# Nanobody edits against a TUDOR domain protein

The target is the hypervirulence associated protein TUDOR domain-containing protein from Actinomycetes.

Target sequence: MPRDARGPRRRVSVDAMRKGQKVHWNTSQGRTTGTTVERRTADFTFDGQQFRASDDEPYWIVESEKTGAQAAHKESSLTEA

Starting nanobody, numbered sequentially along the chain: QVQLQESGGGLVQAGGSLRLSCAASGRSISDYSMGWFRKAPGKEREFVAAIIRITGNTYYADSVKGRFAFSRDNAKNTVYLQMNSLKPEDTAVYYCVASSSLSGSVYEPSNYDYWGQGTQVTVSS

Predicted starting complex, target first:
Amino acid sequence: MPRDARGPRRRVSVDAMRKGQKVHWNTSQGRTTGTTVERRTADFTFDGQQFRASDDEPYWIVESEKTGAQAAHKESSLTEA
Amino acid sequence: QVQLQESGGGLVQAGGSLRLSCAASGRSISDYSMGWFRKAPGKEREFVAAIIRITGNTYYADSVKGRFAFSRDNAKNTVYLQMNSLKPEDTAVYYCVASSSLSGSVYEPSNYDYWGQGTQVTVSS
Repeated sequence: MPRDARGPRRRVSVDAMRKGQKVHWNTSQGRTTGTTVERRTADFTFDGQQFRASDDEPYWIVESEKTGAQAAHKESSLTEA
Repeated sequence: QVQLQESGGGLVQAGGSLRLSCAASGRSISDYSMGWFRKAPGKEREFVAAIIRITGNTYYADSVKGRFAFSRDNAKNTVYLQMNSLKPEDTAVYYCVASSSLSGSVYEPSNYDYWGQGTQVTVSS
């Protein structure tokens, strides 16, 4: 058991995206605006679908401000509003 | 597997108030996004209000904003719709609804899996 193992450190985006932040993302219906709800850095299930999240590929649950619909999106696909 | 039962409907004068209740059984209301829809004769079902499971955010139809308040009591496994300043246009059968899905618009009736039997609200002018 390596004591000195450097497992992945928790990474914070240079943008420091936070819960409750206003963001944009793209859907097949166009650009959507809403807020970040919860950050996921490990595999998770959302609405019956599996997502493969990691520290290097974090996801956010987001909520549309217009419709209340929630979705999971890669942090890298979100832009600050 | 949640069952929903509405109560509290009735006849009320314009400008009056009513509180609708929706008692749930089988599962906790905290497992669902909850909502209210209404149907008047000759009209399609219309969204009234919703509360989102994870965030607790509330959404209201423009026609009821400022007059209606949606709330829940987890200890009684019941949600409420407080309806104030009622108008004849509010006359309808009111349905309590629940959805375990998070990805759909709150406004779409097809996104709700569970529907109560409805309670009649009649607002006289």

All structures and binding effects here were computed, so none should be taken as a laboratory result.

## CDR2 and the target's Glu63

We began with proline in place of the nanobody's Asn57, which hydrogen-bonded to the target's Glu63. This was predicted to destabilize the complex severely, and no reliable binding mode emerged. Proline cannot donate a hydrogen bond and restricts the backbone, and either may have mattered.

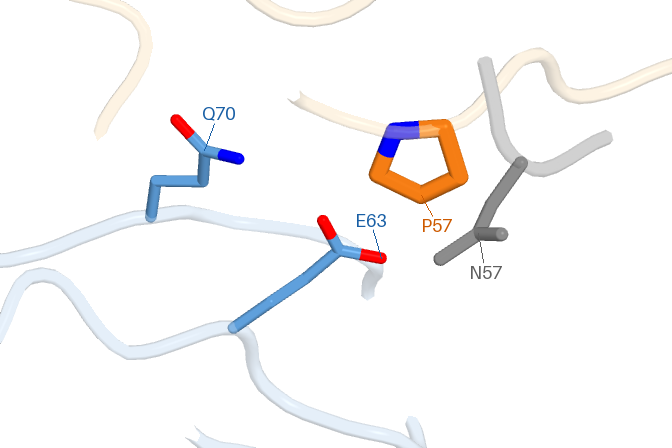
Proline in place of Asn57 near target Glu63 and Gln70, with the old side chain gray, the new one orange and target residues blue. These views use one predicted model apiece and draw its polar contacts as dashes; only those that persist from model to model count as bonds in the text.

Next came asparagine in place of Tyr59, which hydrogen-bonded to the target's Glu63 and packed against it and Gly68. Binding was predicted to weaken sharply. The nanobody found no settled position, perhaps because a short amide cannot cover the same surface as a six-membered ring.

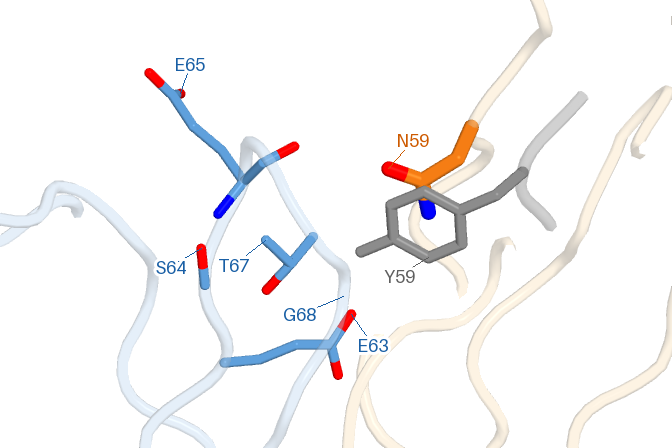
Asparagine in place of Tyr59, with target Glu63, Ser64 and Gly68.

## CDR3 and its neighbours along the target surface

The third step put arginine in place of both Thr55 and Ser101, lysine in place of Leu102 and leucine in place of Gly104. On the target, Thr55 touched Val37 and hydrogen-bonded to Glu63, while Ser101 hydrogen-bonded to Asp47. Leu102 lay against Phe46 and Gln70, its backbone bonding to Asp47 and Gln70, and Gly104 grazed Thr67 through Ala69. The set was predicted to destabilize the complex greatly. No dependable pose remained, so the added bulk may have outweighed any attraction to the target's acidic residues.

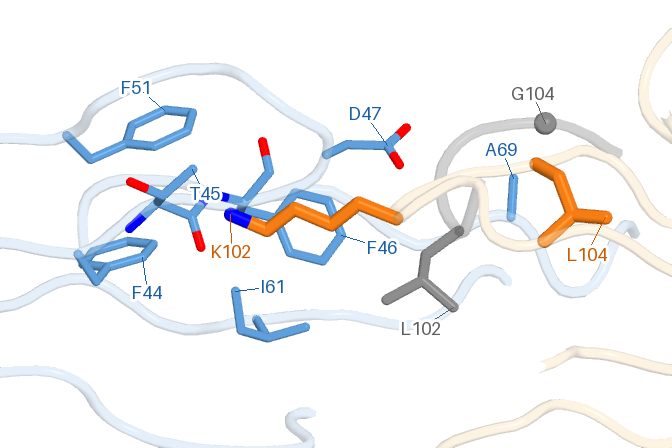
Lysine in place of Leu102 and leucine in place of Gly104, overlaid on the earlier pose near target Phe46, Asp47 and Ala69.

We then saw asparagine in place of Ser101, tyrosine in place of both Leu102 and Gly104, and aspartate in place of Ser103. In this stretch, Ser103 held the target's Asp47 by side chain and backbone. Binding was predicted to weaken drastically, and the placement became uncertain. Crowding or repulsion from target Asp47 could be responsible.

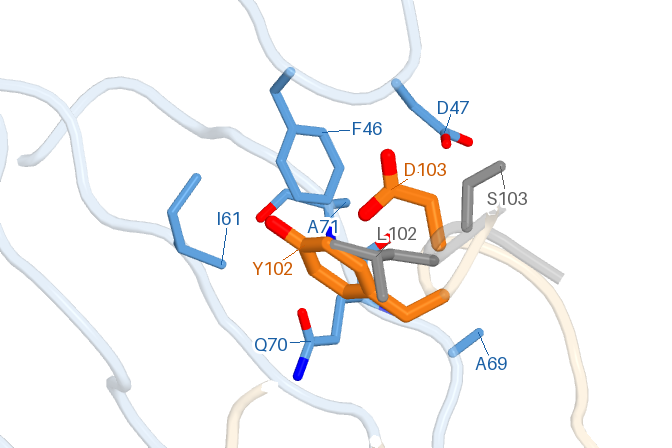
Tyrosine in place of Leu102 and aspartate in place of Ser103, overlaid on the earlier pose near target Phe46, Asp47 and Gln70.

Further along CDR3, Tyr107 packed against the target's Thr67 and hydrogen-bonded to the backbone of Lys66. Serine in place of Tyr107 was predicted to destabilize the complex badly, leaving no convincing pose. Serine keeps a hydroxyl but probably lacks the reach and packing surface of the ring.

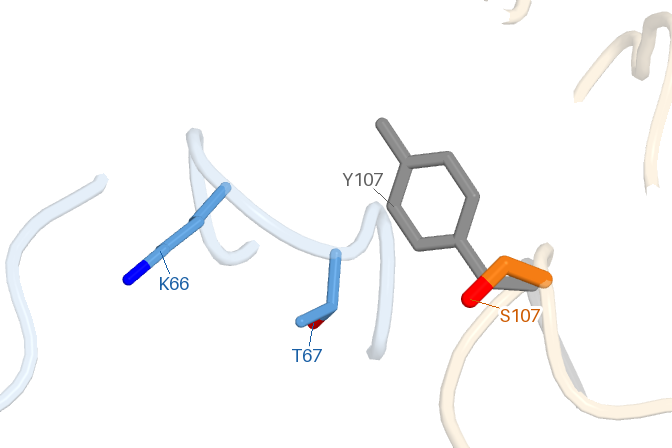
Serine in place of Tyr107, overlaid on the earlier pose beside target Lys66 and Thr67.

Back in CDR2, tyrosine in place of Thr55 altered the residue touching the target's Val37 and Glu63. It was predicted to weaken binding. The new contacts could not be resolved, but the site may be too snug for a large side chain.

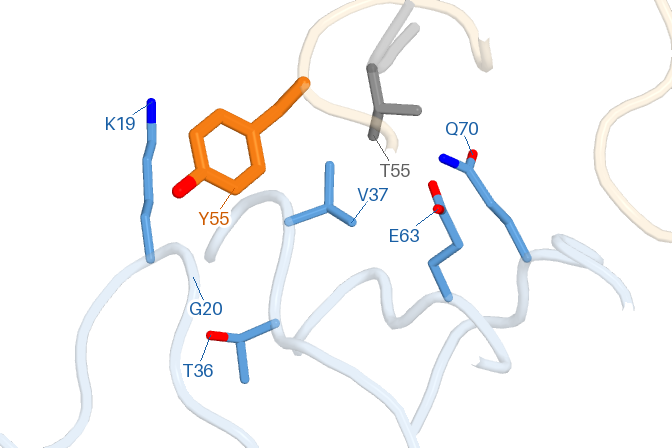
Tyrosine in place of Thr55, with target Val37 and Glu63.

Step seven put leucine in place of Ser103, a hydrogen-bonding partner of the target's Asp47. The edit was predicted to destabilize the complex, and the docking was unsettled. A bulky, nonpolar group is presumably a poor neighbour for that carboxylate.

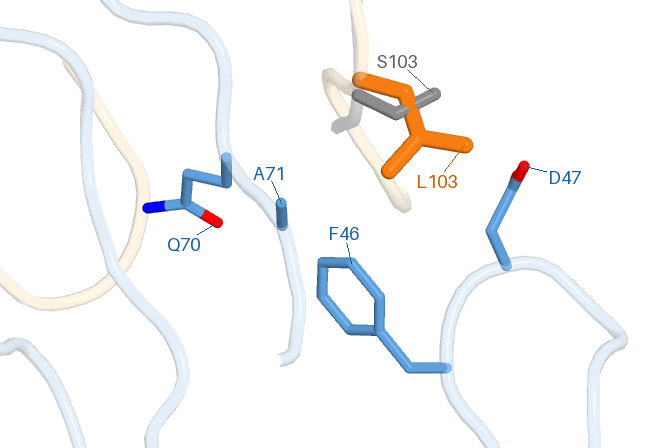
Leucine in place of Ser103, near target Phe46, Asp47 and Gln70.

Isoleucine in place of Glu108 changed a CDR3 residue with no lasting target contact. Predicted binding was essentially unchanged, and the starting design remained the incumbent. Isoleucine also stayed clear of the target, which likely explains the indifference, although Asn57 gained packing against target Glu63.

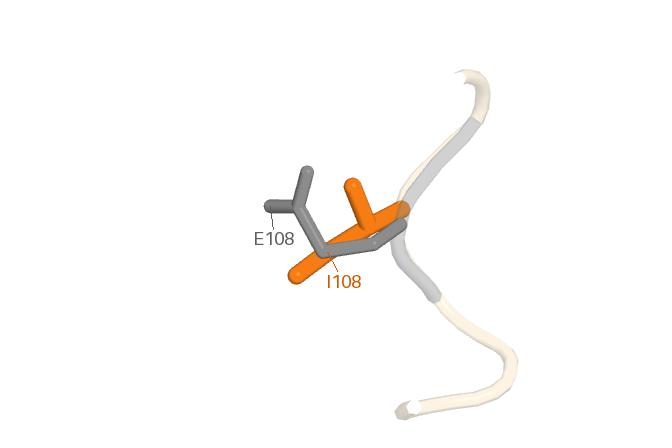
Isoleucine in place of Glu108, with no target residue near enough to draw.

## Both loops around the target's Gly68 and Asp47

Step nine combined alanine in place of Ile52, tyrosine in place of both Ser101 and Ser103, and tryptophan in place of Gly104. Ile52 had packed against the target's Glu63 and Gly68, the serines had bonded to Asp47, and the glycine had skimmed the surface. A large loss of binding strength was predicted, with no trustworthy pose. The edits plausibly stripped packing from CDR2 while overfilling CDR3.

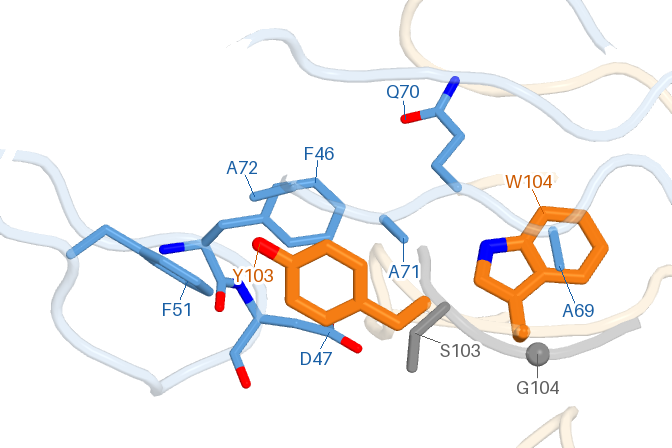
Tyrosine in place of Ser103 and tryptophan in place of Gly104, overlaid on the earlier pose near target Phe46, Asp47 and Gln70.

Then came histidine in place of Tyr59, leucine in place of Ser100 and threonine in place of Ser105. These residues had respectively engaged the target's Glu63 and Gly68, brushed Asp47 and rested on Thr67. Together the edits were predicted to destabilize the complex heavily. No clear pose formed. Histidine's smaller, polar ring may substitute poorly for tyrosine, but its effect was not isolated.

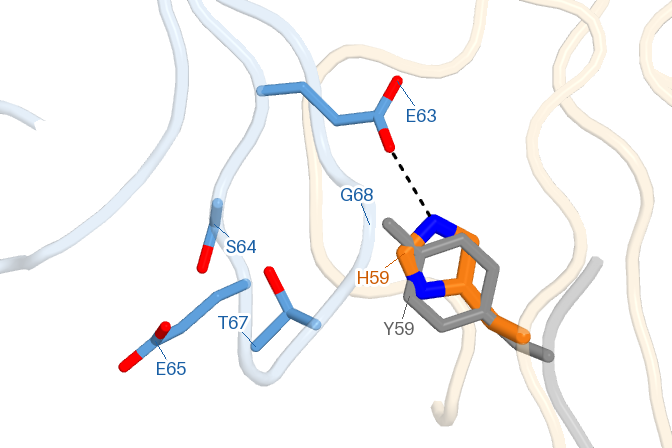
Histidine in place of Tyr59, with target Glu63, Ser64 and Gly68.

A related step used serine in place of Tyr59, phenylalanine in place of Leu102 and again threonine in place of Ser105, altering contacts with the target's Glu63, Gly68, Phe46, Gln70 and Thr67. This was predicted to weaken binding greatly, and the arrangement was undefined. Losing the ring at 59 is one suspect, given the earlier asparagine result.

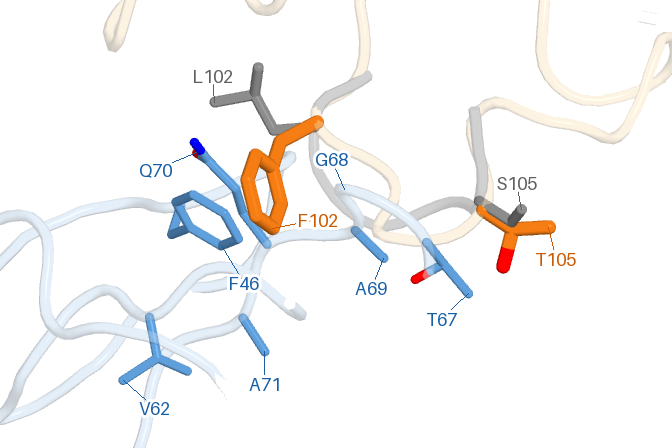
Phenylalanine in place of Leu102 and threonine in place of Ser105, overlaid on the earlier pose near target Phe46, Thr67 and Gln70.

Methionine in place of Ser101 removed a hydroxyl that bonded to the target's Asp47. On its own, this was predicted to destabilize the complex. No firm pose was found, and the result suggests that a compact polar group suits this position better.

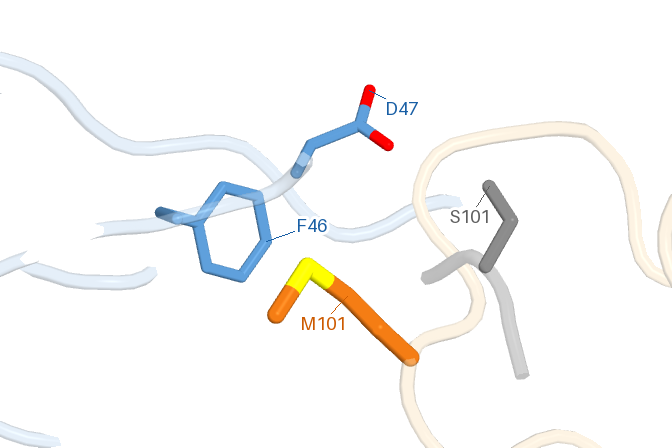
Methionine in place of Ser101, beside target Phe46 and Asp47.

Step thirteen put serine in place of Leu102, which packed against the target's Phe46 and Gln70 and bonded through its backbone to Asp47 and Gln70. The edit was predicted to strengthen binding, and this design became the incumbent. Serine gave up Phe46 but kept the other contacts and added a side-chain hydrogen bond to Gln70. In CDR2, Ile52 traded target Glu63 for Gln70, which the backbone of Arg53 also reached. A small polar residue may have let both loops settle around that glutamine.

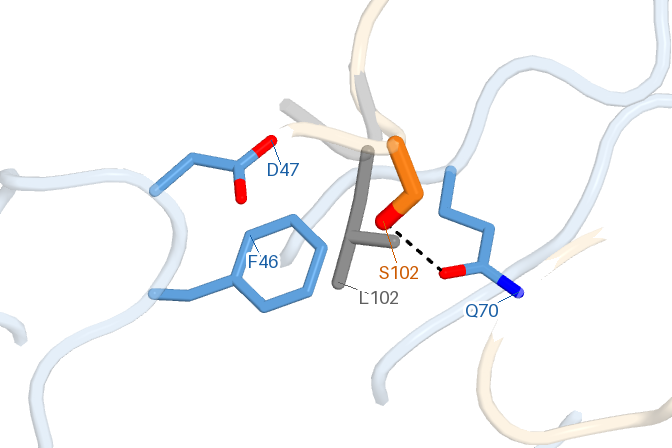
Serine in place of Leu102, with target Phe46, Asp47 and Gln70.

## The loops around the target's Gln70

On this incumbent came leucine in place of Arg53, isoleucine in place of Ser101, glutamine in place of Val106 and glutamate in place of Tyr107. The old residues had bonded to the target's Gln70, Asp47, Thr67 and Lys66, respectively, and Val106 also packed against Gly68. The combination was predicted to destabilize the complex profoundly. No credible pose survived, consistent with the sensitivity already seen at 101 and 107.

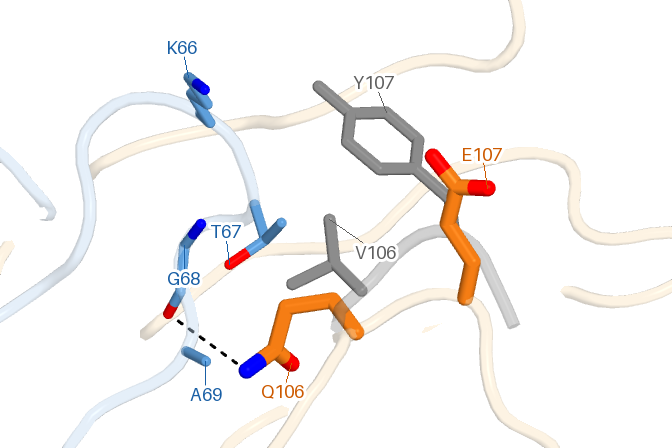
Glutamine in place of Val106 and glutamate in place of Tyr107, along target Lys66, Thr67 and Gly68.

Next was glutamate in place of Arg53, whose backbone hydrogen-bonded to the target's Gln70. Binding was predicted to weaken sharply. The glutamate made no persistent contact, and Ser102 and Ser103 lost their backbone bonds to target Asp47. A negative charge near that aspartate probably disturbed the whole patch.

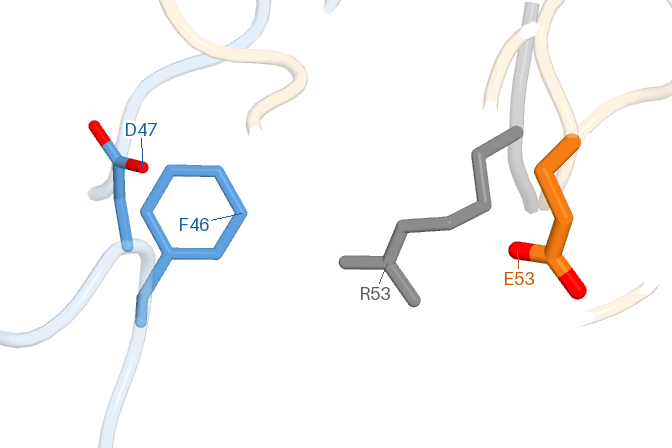
Glutamate in place of Arg53, near target Phe46 and Asp47.

Step sixteen brought threonine in place of Ile52, leucine in place of Ile54, asparagine in place of Ser101 and glycine in place of Glu108. On the target, Ile52 packed against Gly68 and Gln70, Ile54 only grazed Val37, Glu38, Phe46 and Gln70, and Ser101 bonded to Asp47. Glu108 had no stable partner. The set was predicted to stabilize the complex, and all four edits were carried forward.

Thr52 now hydrogen-bonded to target Glu63 and packed against it and Gly68. Leu54 met target Val37, Asn101 rested on Asp47, and Gly108 stayed out of contact. Tyr59 gained a bond to the backbone of target Ser64, while the side-chain bond to Asp47 passed from Ser103 to Ser102. Threonine's hydroxyl and leucine's packing may both have helped, but no edit can be credited alone.

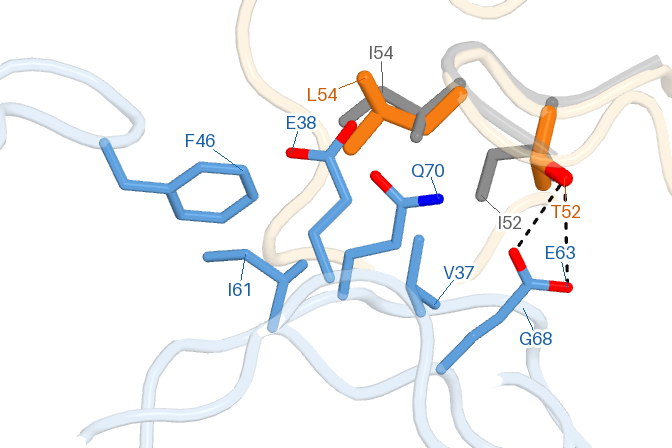
Threonine in place of Ile52 and leucine in place of Ile54, with target Val37, Phe46, Glu63 and Gly68.

## Side chains facing the target's Asp47 and Glu63

We then had lysine in place of Ser102, arginine in place of both Ser103 and Tyr107, and glutamate in place of Ser105. Ser102 had bonded to the target's Asp47 and Gln70, Ser103 to Asp47 and Tyr107 to Lys66, while Ser105 and Tyr107 lay on Thr67. These edits were predicted to weaken binding greatly.

Arg103 did form a salt bridge with target Asp47 and a hydrogen bond to Gln49. Both it and Lys102 packed against target Phe46 and Asp47, and Glu105 stayed on Thr67. But Arg107 scarcely reached target Lys66, the backbone bonds to Asp47 vanished, and Asn101 lost its packing there. Arg53 also lost the salt bridge it had made with Asp47 in the incumbent. The new charge pair apparently cost more contacts than it was worth.

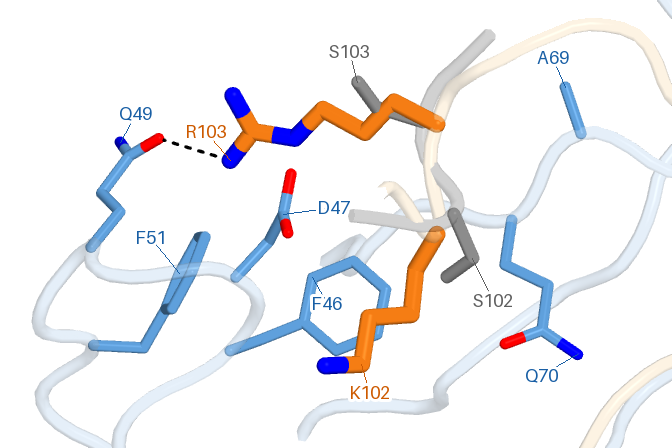
Lysine in place of Ser102 and arginine in place of Ser103, with target Phe46, Asp47, Gln49 and Gln70.

Aspartate in place of Arg53 changed the residue that supplied that salt bridge and a backbone bond to the target's Gln70. It was predicted to destabilize the complex severely. Asp53 only brushed Gln70, Thr52 left target Gly68, and Asn101 and Ser102 loosened their hold on Asp47. As with glutamate, repulsion is the likely reason.

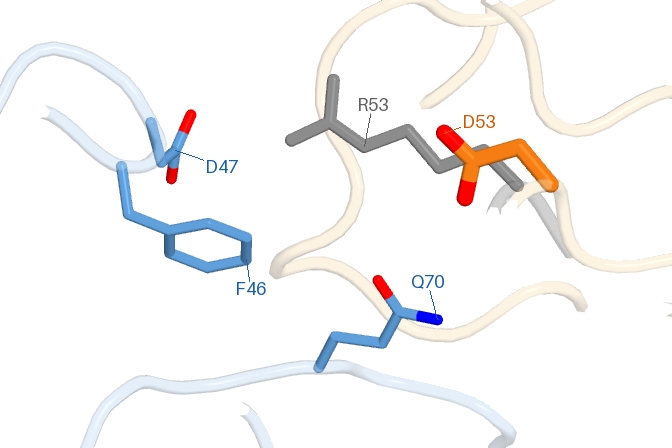
Aspartate in place of Arg53, near target Phe46, Asp47 and Gln70.

Step nineteen put phenylalanine in place of Tyr59, valine in place of Ser99 and glutamate in place of Ser110. Tyr59 hydrogen-bonded to the target's Glu63 and Ser64 backbone and packed against Gly68, while neither serine had a regular target contact. The trio was predicted to strengthen binding and became the incumbent.

Phe59 kept only the Gly68 packing, and Val99 and Glu110 remained off the target. Leu54 gained target Phe46, and packing against Glu63 shifted from Asn57 to Thr55. The ring at 59 thus seems more important than its hydroxyl, though the contacts do not reveal which edit produced the gain.

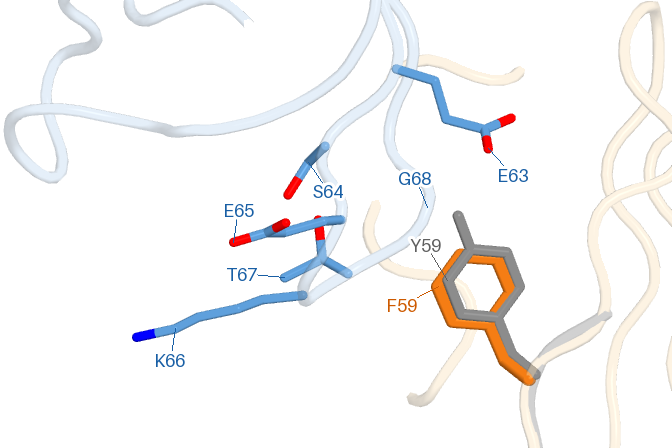
Phenylalanine in place of Tyr59, with target Glu63, Ser64 and Gly68.

## The whole interface

That design, carrying the edits of steps thirteen, sixteen and nineteen, was the best overall. It had a confidently modelled interface and was predicted to bind far more strongly than the start.

Final sequence: QVQLQESGGGLVQAGGSLRLSCAASGRSISDYSMGWFRKAPGKEREFVAAITRLTGNTFYADSVKGRFAFSRDNAKNTVYLQMNSLKPEDTAVYYCVAVSNSSGSVYGPENYDYWGQGTQVTVSS

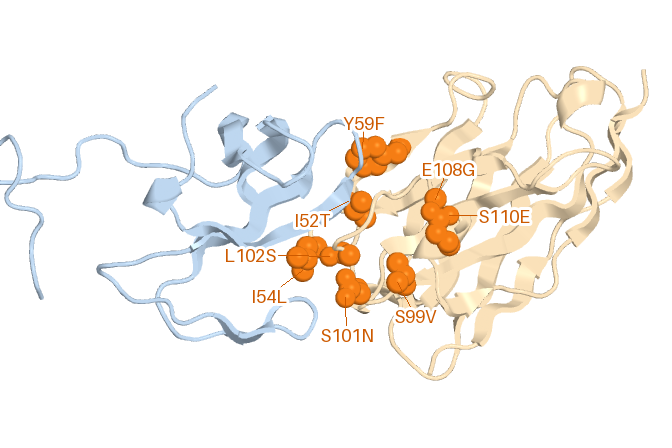
The final complex, with the target pale blue, the nanobody pale orange and the side chains that differ from the start as orange spheres.

In CDR2, the predictions favored compact hydrogen-bonding residues around the target's Glu63, namely Thr52, Thr55 and Asn57. They also favored a six-membered aromatic ring at 59 over target Gly68, and arginine at 53 facing target Asp47. Leucine at 54 fitted beside target Phe46, although it, like Thr52, was never tested alone.

In CDR3, they favored small polar residues at 101 through 103 around the target's Asp47 and Gln70, with serine at 102 the only gain traced to a single edit. Ser105, Val106 and Tyr107 lined target Thr67, and shrinking Tyr107 to serine was costly.

The predictions argued against acids at nanobody position 53, a large ring at 55, proline at 57 and small polar residues at 59. They also disfavored long or bulky side chains from 101 through 104, though the evidence at 102 and 104 came only from combined edits.